# A nanobody against a DUF4920 protein from Ahniella

The target is a DUF4920 domain-containing protein from Ahniella, and the sequence used may be just one domain of it. Its binding site combines lysine-rich loops, neighbouring strands and one face of a helix.

Target sequence: MKLLGMLAVLVLSTAGANHFGTEDPANLEAKSLASAVSSFKADDQDVQAYSGRVGKVCQAKGCWMQLIDGDVMARVKTGHKFFLPKDLTGNAVVYGKLVKIELSAEQAEHFAKESNDGAVAGAEYQILAQSVTMQ

Starting nanobody: QVQLVESGGGLVQAGGSLRLSCAASGFISRIRYMAWYRQAPGKEREWVAAISVRDGSTKYADSVKGRFTISRDNAKNTVYLQMNSLKPEDTAVYYCYVDGPLDYWGQGTQVTVSA

A model of the two together, with the target as the first chain:
């Protein structure tokens, strides 16, 4: 009878602090963000895994973050299906659809103000994310 | 310059209903998602509901599921939040959000639910 207190284990410790969003497919293999961007094809509709370092995280609600790999950045958008801690940092794998957003000068200006930096005039890469997993 | 404008907030007794609406004062191209957030005094802003423009799918925070309904008017890029069975803990400033593909936030509308 002993240590039934094991229940205490009860799962409570499954806070899931390292995974945000929906469950990933089995055997997911990530491609580095820089590699994915260098081989980007606008007509590719695939959902894939991308690796990089967490940059800035949205301070309003954690509804986006930067994923960075060298000089390459993509803005990870959660689609409001999940949210990220505002202090998230470290290496991450993002499972989602990589897209390139062409920006007008007006849109680029708006984006730069909101993010305090980051957006390069003309275009931005985004990942429409299903999940983010900390490494 | 685009601004989101919320309306429909106010004072209501517990158990009552309110309908919030949010409209853009300018043009936003290629809206992907519209959502509602709320912020109670002294608390962090929290997500309430979202609707995908592509397929109309909706999601809700557990605290409002079954009581609140998000919807939109396809022709006007207007998003609504029908709030039924309101509780005092629903008291907050409600903010409209649009992803199109940039982030747009409204100025908020106050909802106060009295016991």
């Amino acid at each position: 009878m002993k240590l039934l207190g094991m229940l205490a284990v009860l799962v409570l410790s499954t806070a899931g602090a390292n995974h945000f969003g929906t469950e990933d497919p089995a055997n997911l293999e990530a491609k580095s963000l820089a590699s994915a961007v260098s081989s980007f094809k606008a007509d590719d509709q695939d959902v894939q895994a991308y690796s990089g370092r967490v940059g800035k995280v949205c301070q309003a609600k954690g509804c986006w973050m930067q994923l960075i790999d060298g000089d390459v950045m993509a803005r990870v958008k959660t689609g409001h299906k999940f949210f990220l801690p505002k202090d998230l940092t470290g290496n991450a794998v993002v499972y989602g659809k990589l897209v390139k957003i062409e920006l007008s000068a007006e849109q680029a200006e708006h984006f730069a103000k909101e993010s305090n930096d980051g957006a390069v005039a003309g275009a931005e890469y985004q990942i429409l994310a299903q999940s983010v997993t900390m490494q | 310059q685009v601004q989101l404008v919320e309306s429909g907030g106010g004072l209501v007794q517990a158990g009552g209903s309110l309908r919030l609406s949010c409209a853009a004062s300018g043009f936003i191209s290629r809206i992907r998602y519209m959502a509602w957030y709320r912020q109670a005094p002294g608390k962090e802003r929290e997500w309430v509901a979202a609707i995908s423009v592509r397929d109309g799918s909706t999601k809700y925070a557990d605290s409002v599921k079954g009581r609140f309904t998000i919807s939109r008017d396809n022709a006007k890029n207007t998003v609504y939040l029908q709030m039924n069975s309101l509780k005092p803990e629903d008291t907050a400033v409600y903010y409209c959000y649009v992803d199109g593909p940039l982030d747009y936030w409204g100025q908020g509308t106050q909802v106060t639910v009295s016991a």

Every structure and binding outcome here is predicted by computation, and none is measured. Numbering runs sequentially along each chain, not by an antibody scheme. Substitutions are always in the binder, and each mutant is made from the best design so far, the parent.

## CDR3 and CDR1 around the target's Lys77

Where does a mutant with Tyr97 to Leu, Pro101 to Thr and Leu102 to Ile stand against the parent? Behind it in predicted binding. In the parent, these CDR3 residues lie against the target's His80, Ile101 and the helical pair Gln107 and Phe111, respectively. Pro101 also makes a backbone hydrogen bond to the target's Lys77. The mutant has no reliable pose, so we can only suspect that removing two rings and moving a branch spoils the fit.

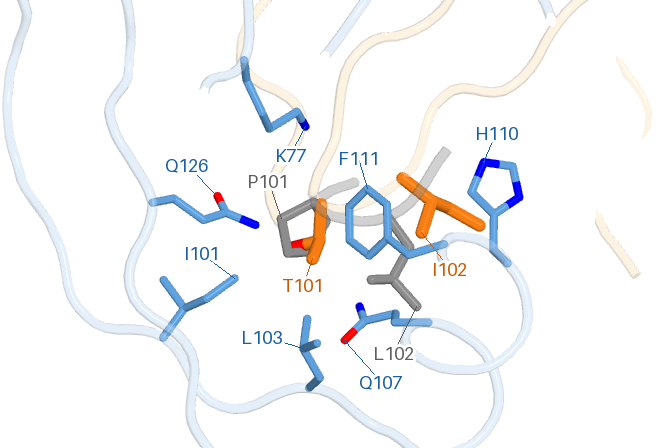
Pro101 to Thr and Leu102 to Ile near the target's Lys77, Ile101, Gln107 and Phe111, with old side chains gray, new ones orange and target residues blue. These views use one predicted model apiece and draw its polar contacts as dashes; the discussion ignores those that don't recur across predictions.

True or false: Arg32 to Gln, Tyr97 to Phe and Tyr104 to Phe would outperform the parent? False, the mutant is predicted to underperform. Arg32, in CDR1, hydrogen-bonds to the target's Gln126 but sits near the like charge of its Lys77. Removing that charge sounds helpful, yet no dependable pose emerges. Tyr97 and Tyr104 also lose their hydroxyls, though the latter had no steady target contact, and the three effects cannot be separated.

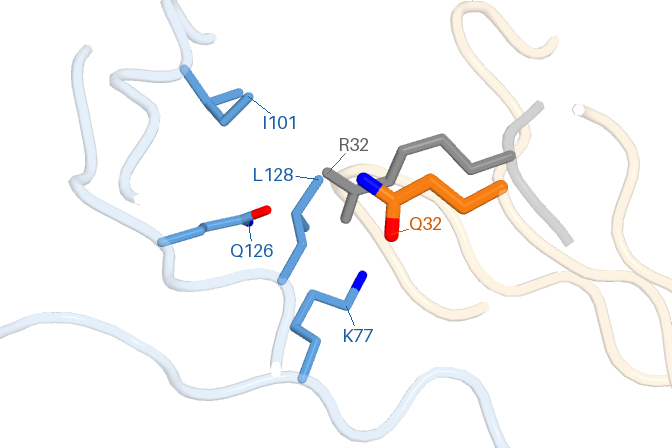
Arg32 to Gln near the target's Lys77, Gln126 and Leu128.

How should we rate Arg32 to Tyr with Asp99 to Gln? Most likely harmful to binding, by the prediction. The pair removes both the repulsion between Arg32 and the target's Lys77 and the salt bridge that Asp99, in CDR3, makes to that lysine. The binder's placement becomes uncertain, so we cannot see whether anything compensates.

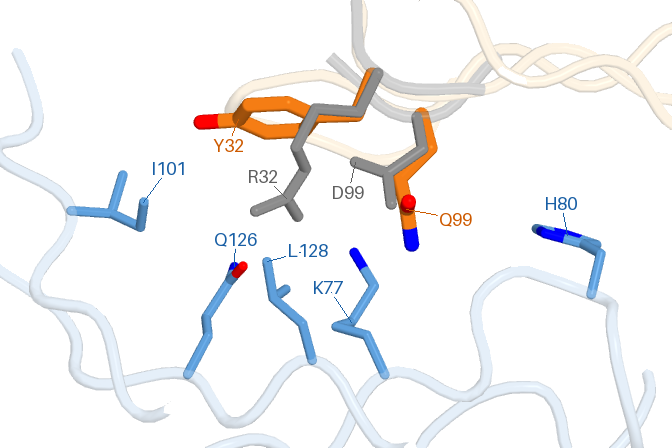
Arg32 to Tyr and Asp99 to Gln, laid onto the parent's pose near the target's Lys77, His80 and Leu128.

Is Ser29 to Gln with Asp99 to Gln worth it? Probably not; binding is predicted to fall. Ser29, in CDR1, has no steady target contact, so the obvious cost is Asp99's salt bridge. With no trustworthy pose, we can only infer that glutamine finds nothing as good in this setting.

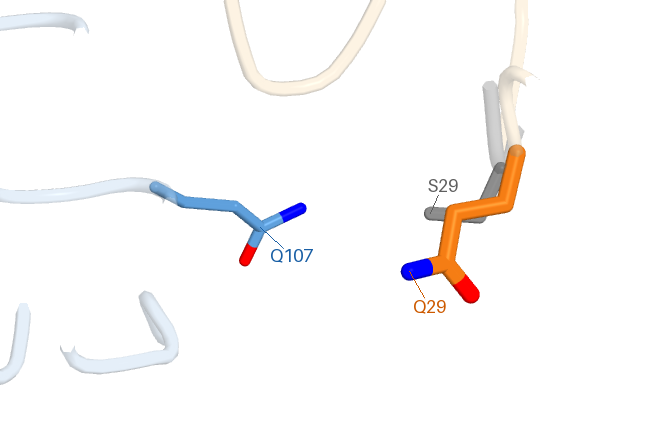
Ser29 to Gln, laid onto the parent's pose, with the target's Gln107.

## The binder's face toward the target's Gly79 and His80

What do Arg32 to Tyr and Ser52 to Ile do to the bound state? They are predicted to destabilise it. Arg32's hydrogen bond to the target's Gln126 is given up, and a bulkier, nonpolar group replaces Ser52, a CDR2 residue with no steady contact. Both new side chains flank Tyr33, which rests on the target's Gly79 in the parent. Crowding is possible, but the model settles on no pose that could show it.

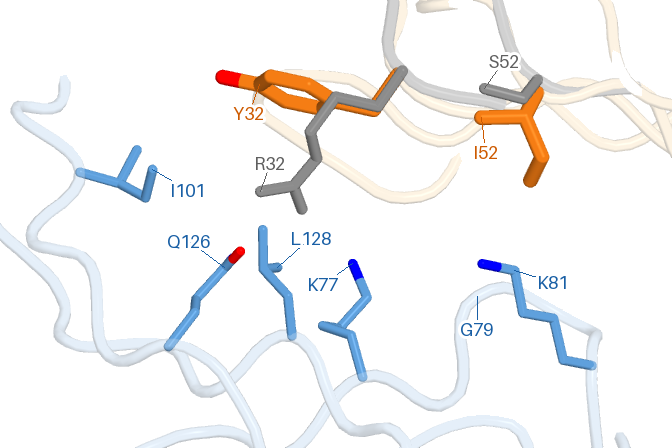
Arg32 to Tyr and Ser52 to Ile, laid onto the parent's pose near the target's Lys77, Gly79, Lys81 and Leu128.

Is a mutant with Arg32 to Tyr, Tyr33 to Ser and Ser52 to Ile worse at binding than the parent? No, it is predicted to be far better, and it becomes the new parent. Tyr32 lays an uncharged ring against the target's Lys77 and Leu128, where arginine brought a competing positive charge. Ser33 hydrogen-bonds to the target's Gly79 backbone and to its His80, against which it also nestles. Ile52 only grazes that loop.

Elsewhere, the binder's Tyr37 reaches the target's Ala60 and its Gly100 gains a backbone hydrogen bond to Lys77, while its Trp47 leaves His80. This mutant differs from the previous one only by Tyr33 to Ser, so that substitution makes the difference in this background. A small polar side chain probably lets the target's loop come close.

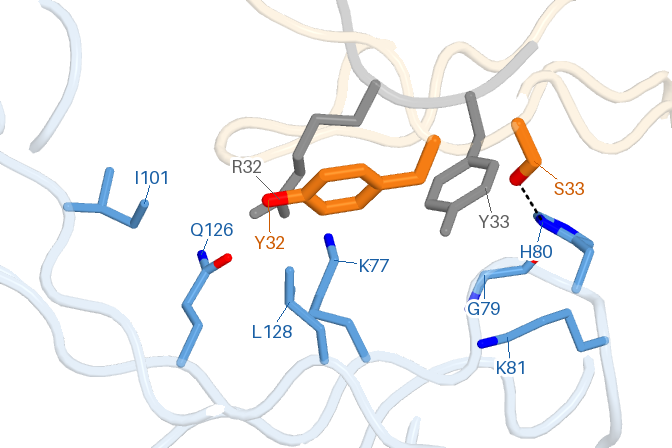
Arg32 to Tyr and Tyr33 to Ser beside the target's Lys77, Gly79, His80 and Leu128.

Where do Tyr32 to Trp and Tyr97 to Arg leave us? Behind the parent, says the prediction. Trp32 keeps the contacts with the target's Lys77 and Leu128 and adds Thr78 and Gly79. Arg97 trades packing on the target's His80 for a salt bridge with its Glu114. But the pose shifts, parting the binder's Tyr37 from the target's Lys61 and its Pro101 from Ile101. The new contacts apparently do not repay those lost.

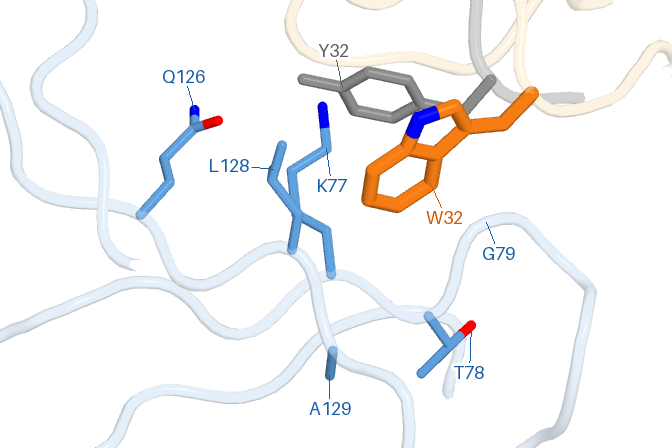
Tyr32 to Trp beside the target's Lys77, Thr78, Gly79 and Leu128.

## CDR3 between the target's loops and helix

True or false: Ser33 to Gly, Asp99 to Gln and Leu102 to Arg would beat the parent? False, the mutant is predicted to fall far short. Glycine lacks Ser33's hydroxyl, glutamine cannot keep Asp99's salt bridge, and arginine puts a charge where Leu102 meets the target's Gln107 and Phe111. No convincing pose forms, and no single substitution can be blamed.

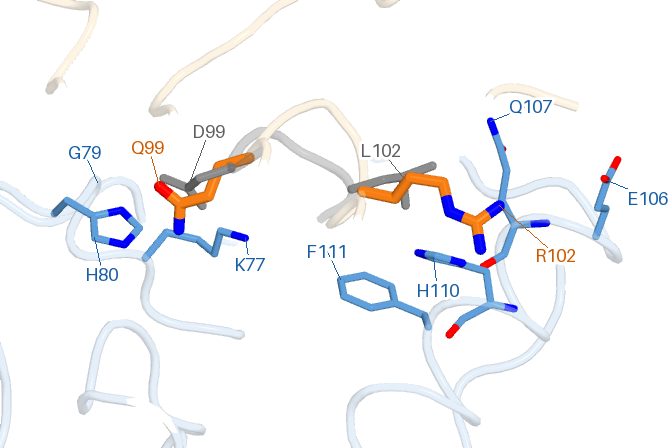
Asp99 to Gln and Leu102 to Arg, laid onto the parent's pose near the target's Lys77, Gln107 and Phe111.

How does Ser29 to Gln with Asp99 to Gln rate on this parent? Most likely beneficial: predicted binding improves, and both are carried forward. Gln99 gives up the salt bridge but packs along the target's Lys77 and hydrogen-bonds to the backbone of its Cys63 and Gly79. Unlike a charged aspartate, an amide can donate hydrogen bonds as well as accept them. The binder's Ser33 gains packing on Gly79, its Tyr97 on Cys63, and its Pro101 a backbone hydrogen bond to Lys77.

Gln29 makes no steady contact, so Gln99 is the likelier contributor, though it is not tested alone. The same pair hurt the starting design, which suggests that it needs the remodelled surface at binder positions 32, 33 and 52.

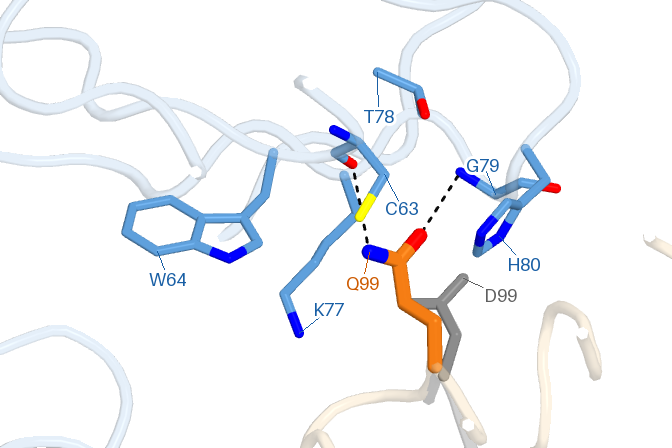
Asp99 to Gln among the target's Cys63, Lys77, Gly79 and His80.

Are Ala35 to Phe, Gly100 to Glu and Pro101 to Gln worth making? Probably not; a large fall in binding is predicted, with no reliable pose. Ala35, in CDR1, already touches the target's His80, perhaps leaving no room for a ring. Gly100 and Pro101 both make backbone hydrogen bonds to the target's Lys77, and Pro101 also to its Gln126. Glycine and proline have unusual backbone preferences, so replacing them may reshape the turn.

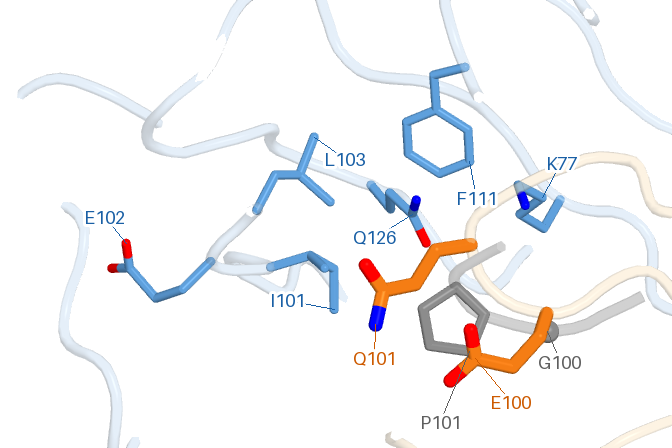
Gly100 to Glu and Pro101 to Gln, laid onto the parent's pose near the target's Lys77, Ile101 and Gln126.

How does the bound state respond to Ser33 to Leu, Pro101 to Trp and Leu102 to Ser? It is greatly destabilised in the model, which cannot place the binder with confidence. Leucine has no hydroxyl to offer the target's Gly79 and His80. Tryptophan is much bulkier than the proline against the target's Ile101, and serine is probably too small and polar to cover its Phe111.

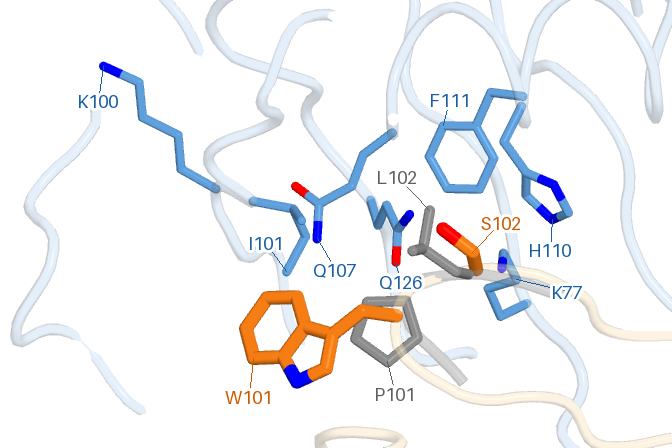
Pro101 to Trp and Leu102 to Ser, laid onto the parent's pose near the target's Ile101, Gln107 and Phe111.

## Packing and polar contacts across the three CDRs

Is a mutant with Ile52 to Val and Tyr97 to Asn worse than the parent? Yes, far worse in predicted binding. In this parent Ile52 rests on the target's Lys81, and Tyr97 on its Cys63 and His80. Neither smaller replacement keeps a steady contact. Valine drops only one carbon while asparagine drops a whole aromatic ring, but their shares of the damage are unknown.

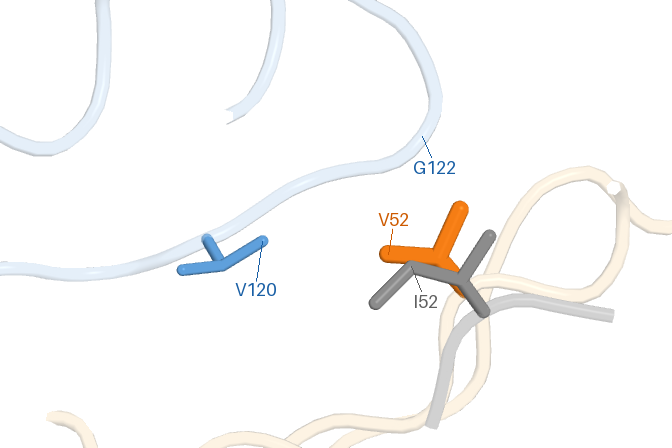
Ile52 to Val, with the parent laid onto the mutant's pose and the target's Val120 and Gly122 drawn.

Where does Leu102 to Pro with Asp103 to Asn stand? Far behind the parent in the prediction, and without a settled pose. Asp103 holds the remaining salt bridge to the target's Lys77 and a backbone hydrogen bond to its His110. Asparagine keeps the shape but not the charge, while proline constrains the backbone and lacks leucine's reach toward the target's Phe111. Either could explain the drop.

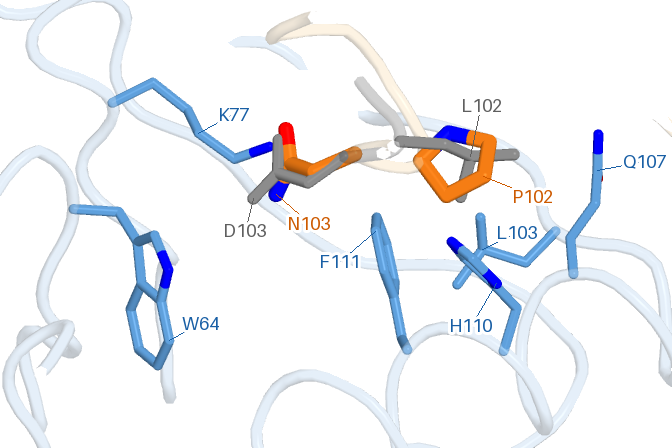
Leu102 to Pro and Asp103 to Asn, laid onto the parent's pose near the target's Lys77, His110 and Phe111.

True or false: Ser33 to Tyr, Ile52 to Ser and Gln99 to Asp would outperform the parent? False, predicted binding is far weaker, with no dependable pose. These reversions remove the side chains that hydrogen-bond to the target's Cys63, Gly79 and His80 and pack on its Lys81. Tyr32 remains, so it is evidently not enough by itself, as its earlier appearances beside Tyr33 also suggest.

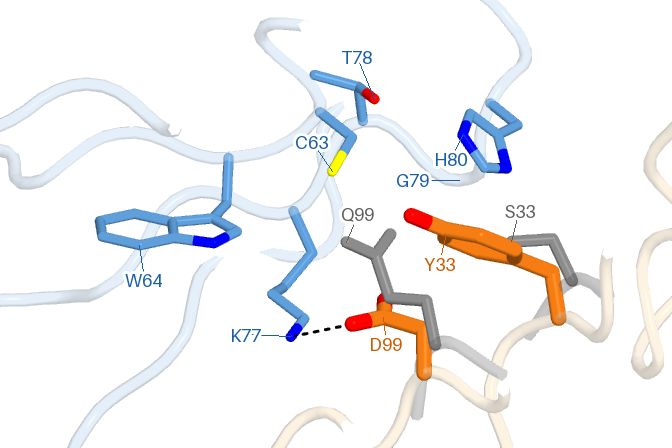
Ser33 to Tyr and Gln99 to Asp near the target's Cys63, Lys77, Gly79 and His80.

How would we rate Ser33 to His, Pro101 to Leu and Leu102 to Met? Very harmful, according to the prediction. Histidine can hydrogen-bond but may be too large for serine's place against the target's Gly79 and His80. Leucine and methionine keep the CDR3 tip nonpolar while changing its shape and flexibility. With the pose unresolved, we can say only that similar polarity does not suffice here.

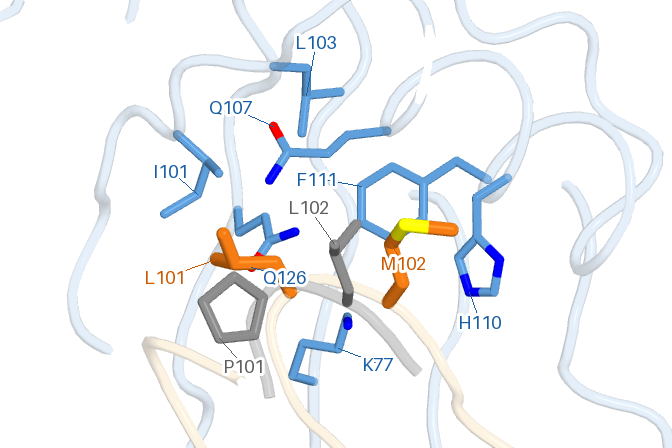
Pro101 to Leu and Leu102 to Met, laid onto the parent's pose near the target's Ile101, Gln107 and Phe111.

Is Leu102 to Thr with Asp103 to Arg worthwhile? Probably not; binding is expected to fall steeply, and no credible pose is found. Threonine offers less nonpolar surface to the target's Phe111, and arginine replaces the salt bridge to its Lys77 with a potential repulsion. As with Asp103 to Asn, the accompanying substitution prevents us from blaming charge alone.

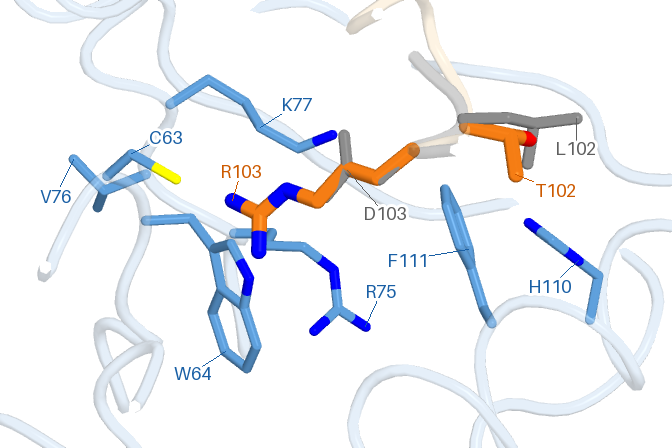
Leu102 to Thr and Asp103 to Arg, laid onto the parent's pose near the target's Lys77, His110 and Phe111.

## What this target wants from a binder

The best design carries Ser29 to Gln, Arg32 to Tyr, Tyr33 to Ser, Ser52 to Ile and Asp99 to Gln. It is predicted to bind far better than the start, with a confidently modelled interface.

Final sequence: QVQLVESGGGLVQAGGSLRLSCAASGFIQRIYSMAWYRQAPGKEREWVAAIIVRDGSTKYADSVKGRFTISRDNAKNTVYLQMNSLKPEDTAVYYCYVQGPLDYWGQGTQVTVSA

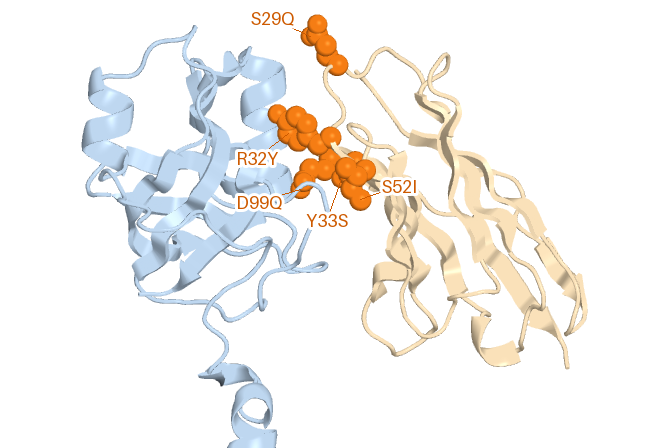
The final complex, with the target pale blue, the binder pale orange and side chains that differ from the start as orange spheres.

Around the target's Lys77, the predictions favor an uncharged tyrosine at binder position 32, an acid at 103 and the backbone hydrogen bonds of Gly100 and Pro101. They favor glutamine at 99 once the neighbouring CDR1 and CDR2 surface is remodelled.

Against the target's Gly79 and His80, they favor a small hydrogen-bonding serine at binder position 33, the best-isolated gain, with Ala35 and Tyr97 packing alongside. The binder's Ile52 covers the target's Lys81, and its Leu102 covers Gln107 and Phe111. The framework contributes too, though it was never varied: Tyr37 and Trp47 meet the target's Lys61, and Glu44 pairs with its Lys86.

The predictions argue against bulk or a bare glycine at binder position 33, replacing Tyr97, reshaping residues 100 to 102, and removing the charge at 103. These warnings come from combined substitutions, so they are firmer for the group than for any single position.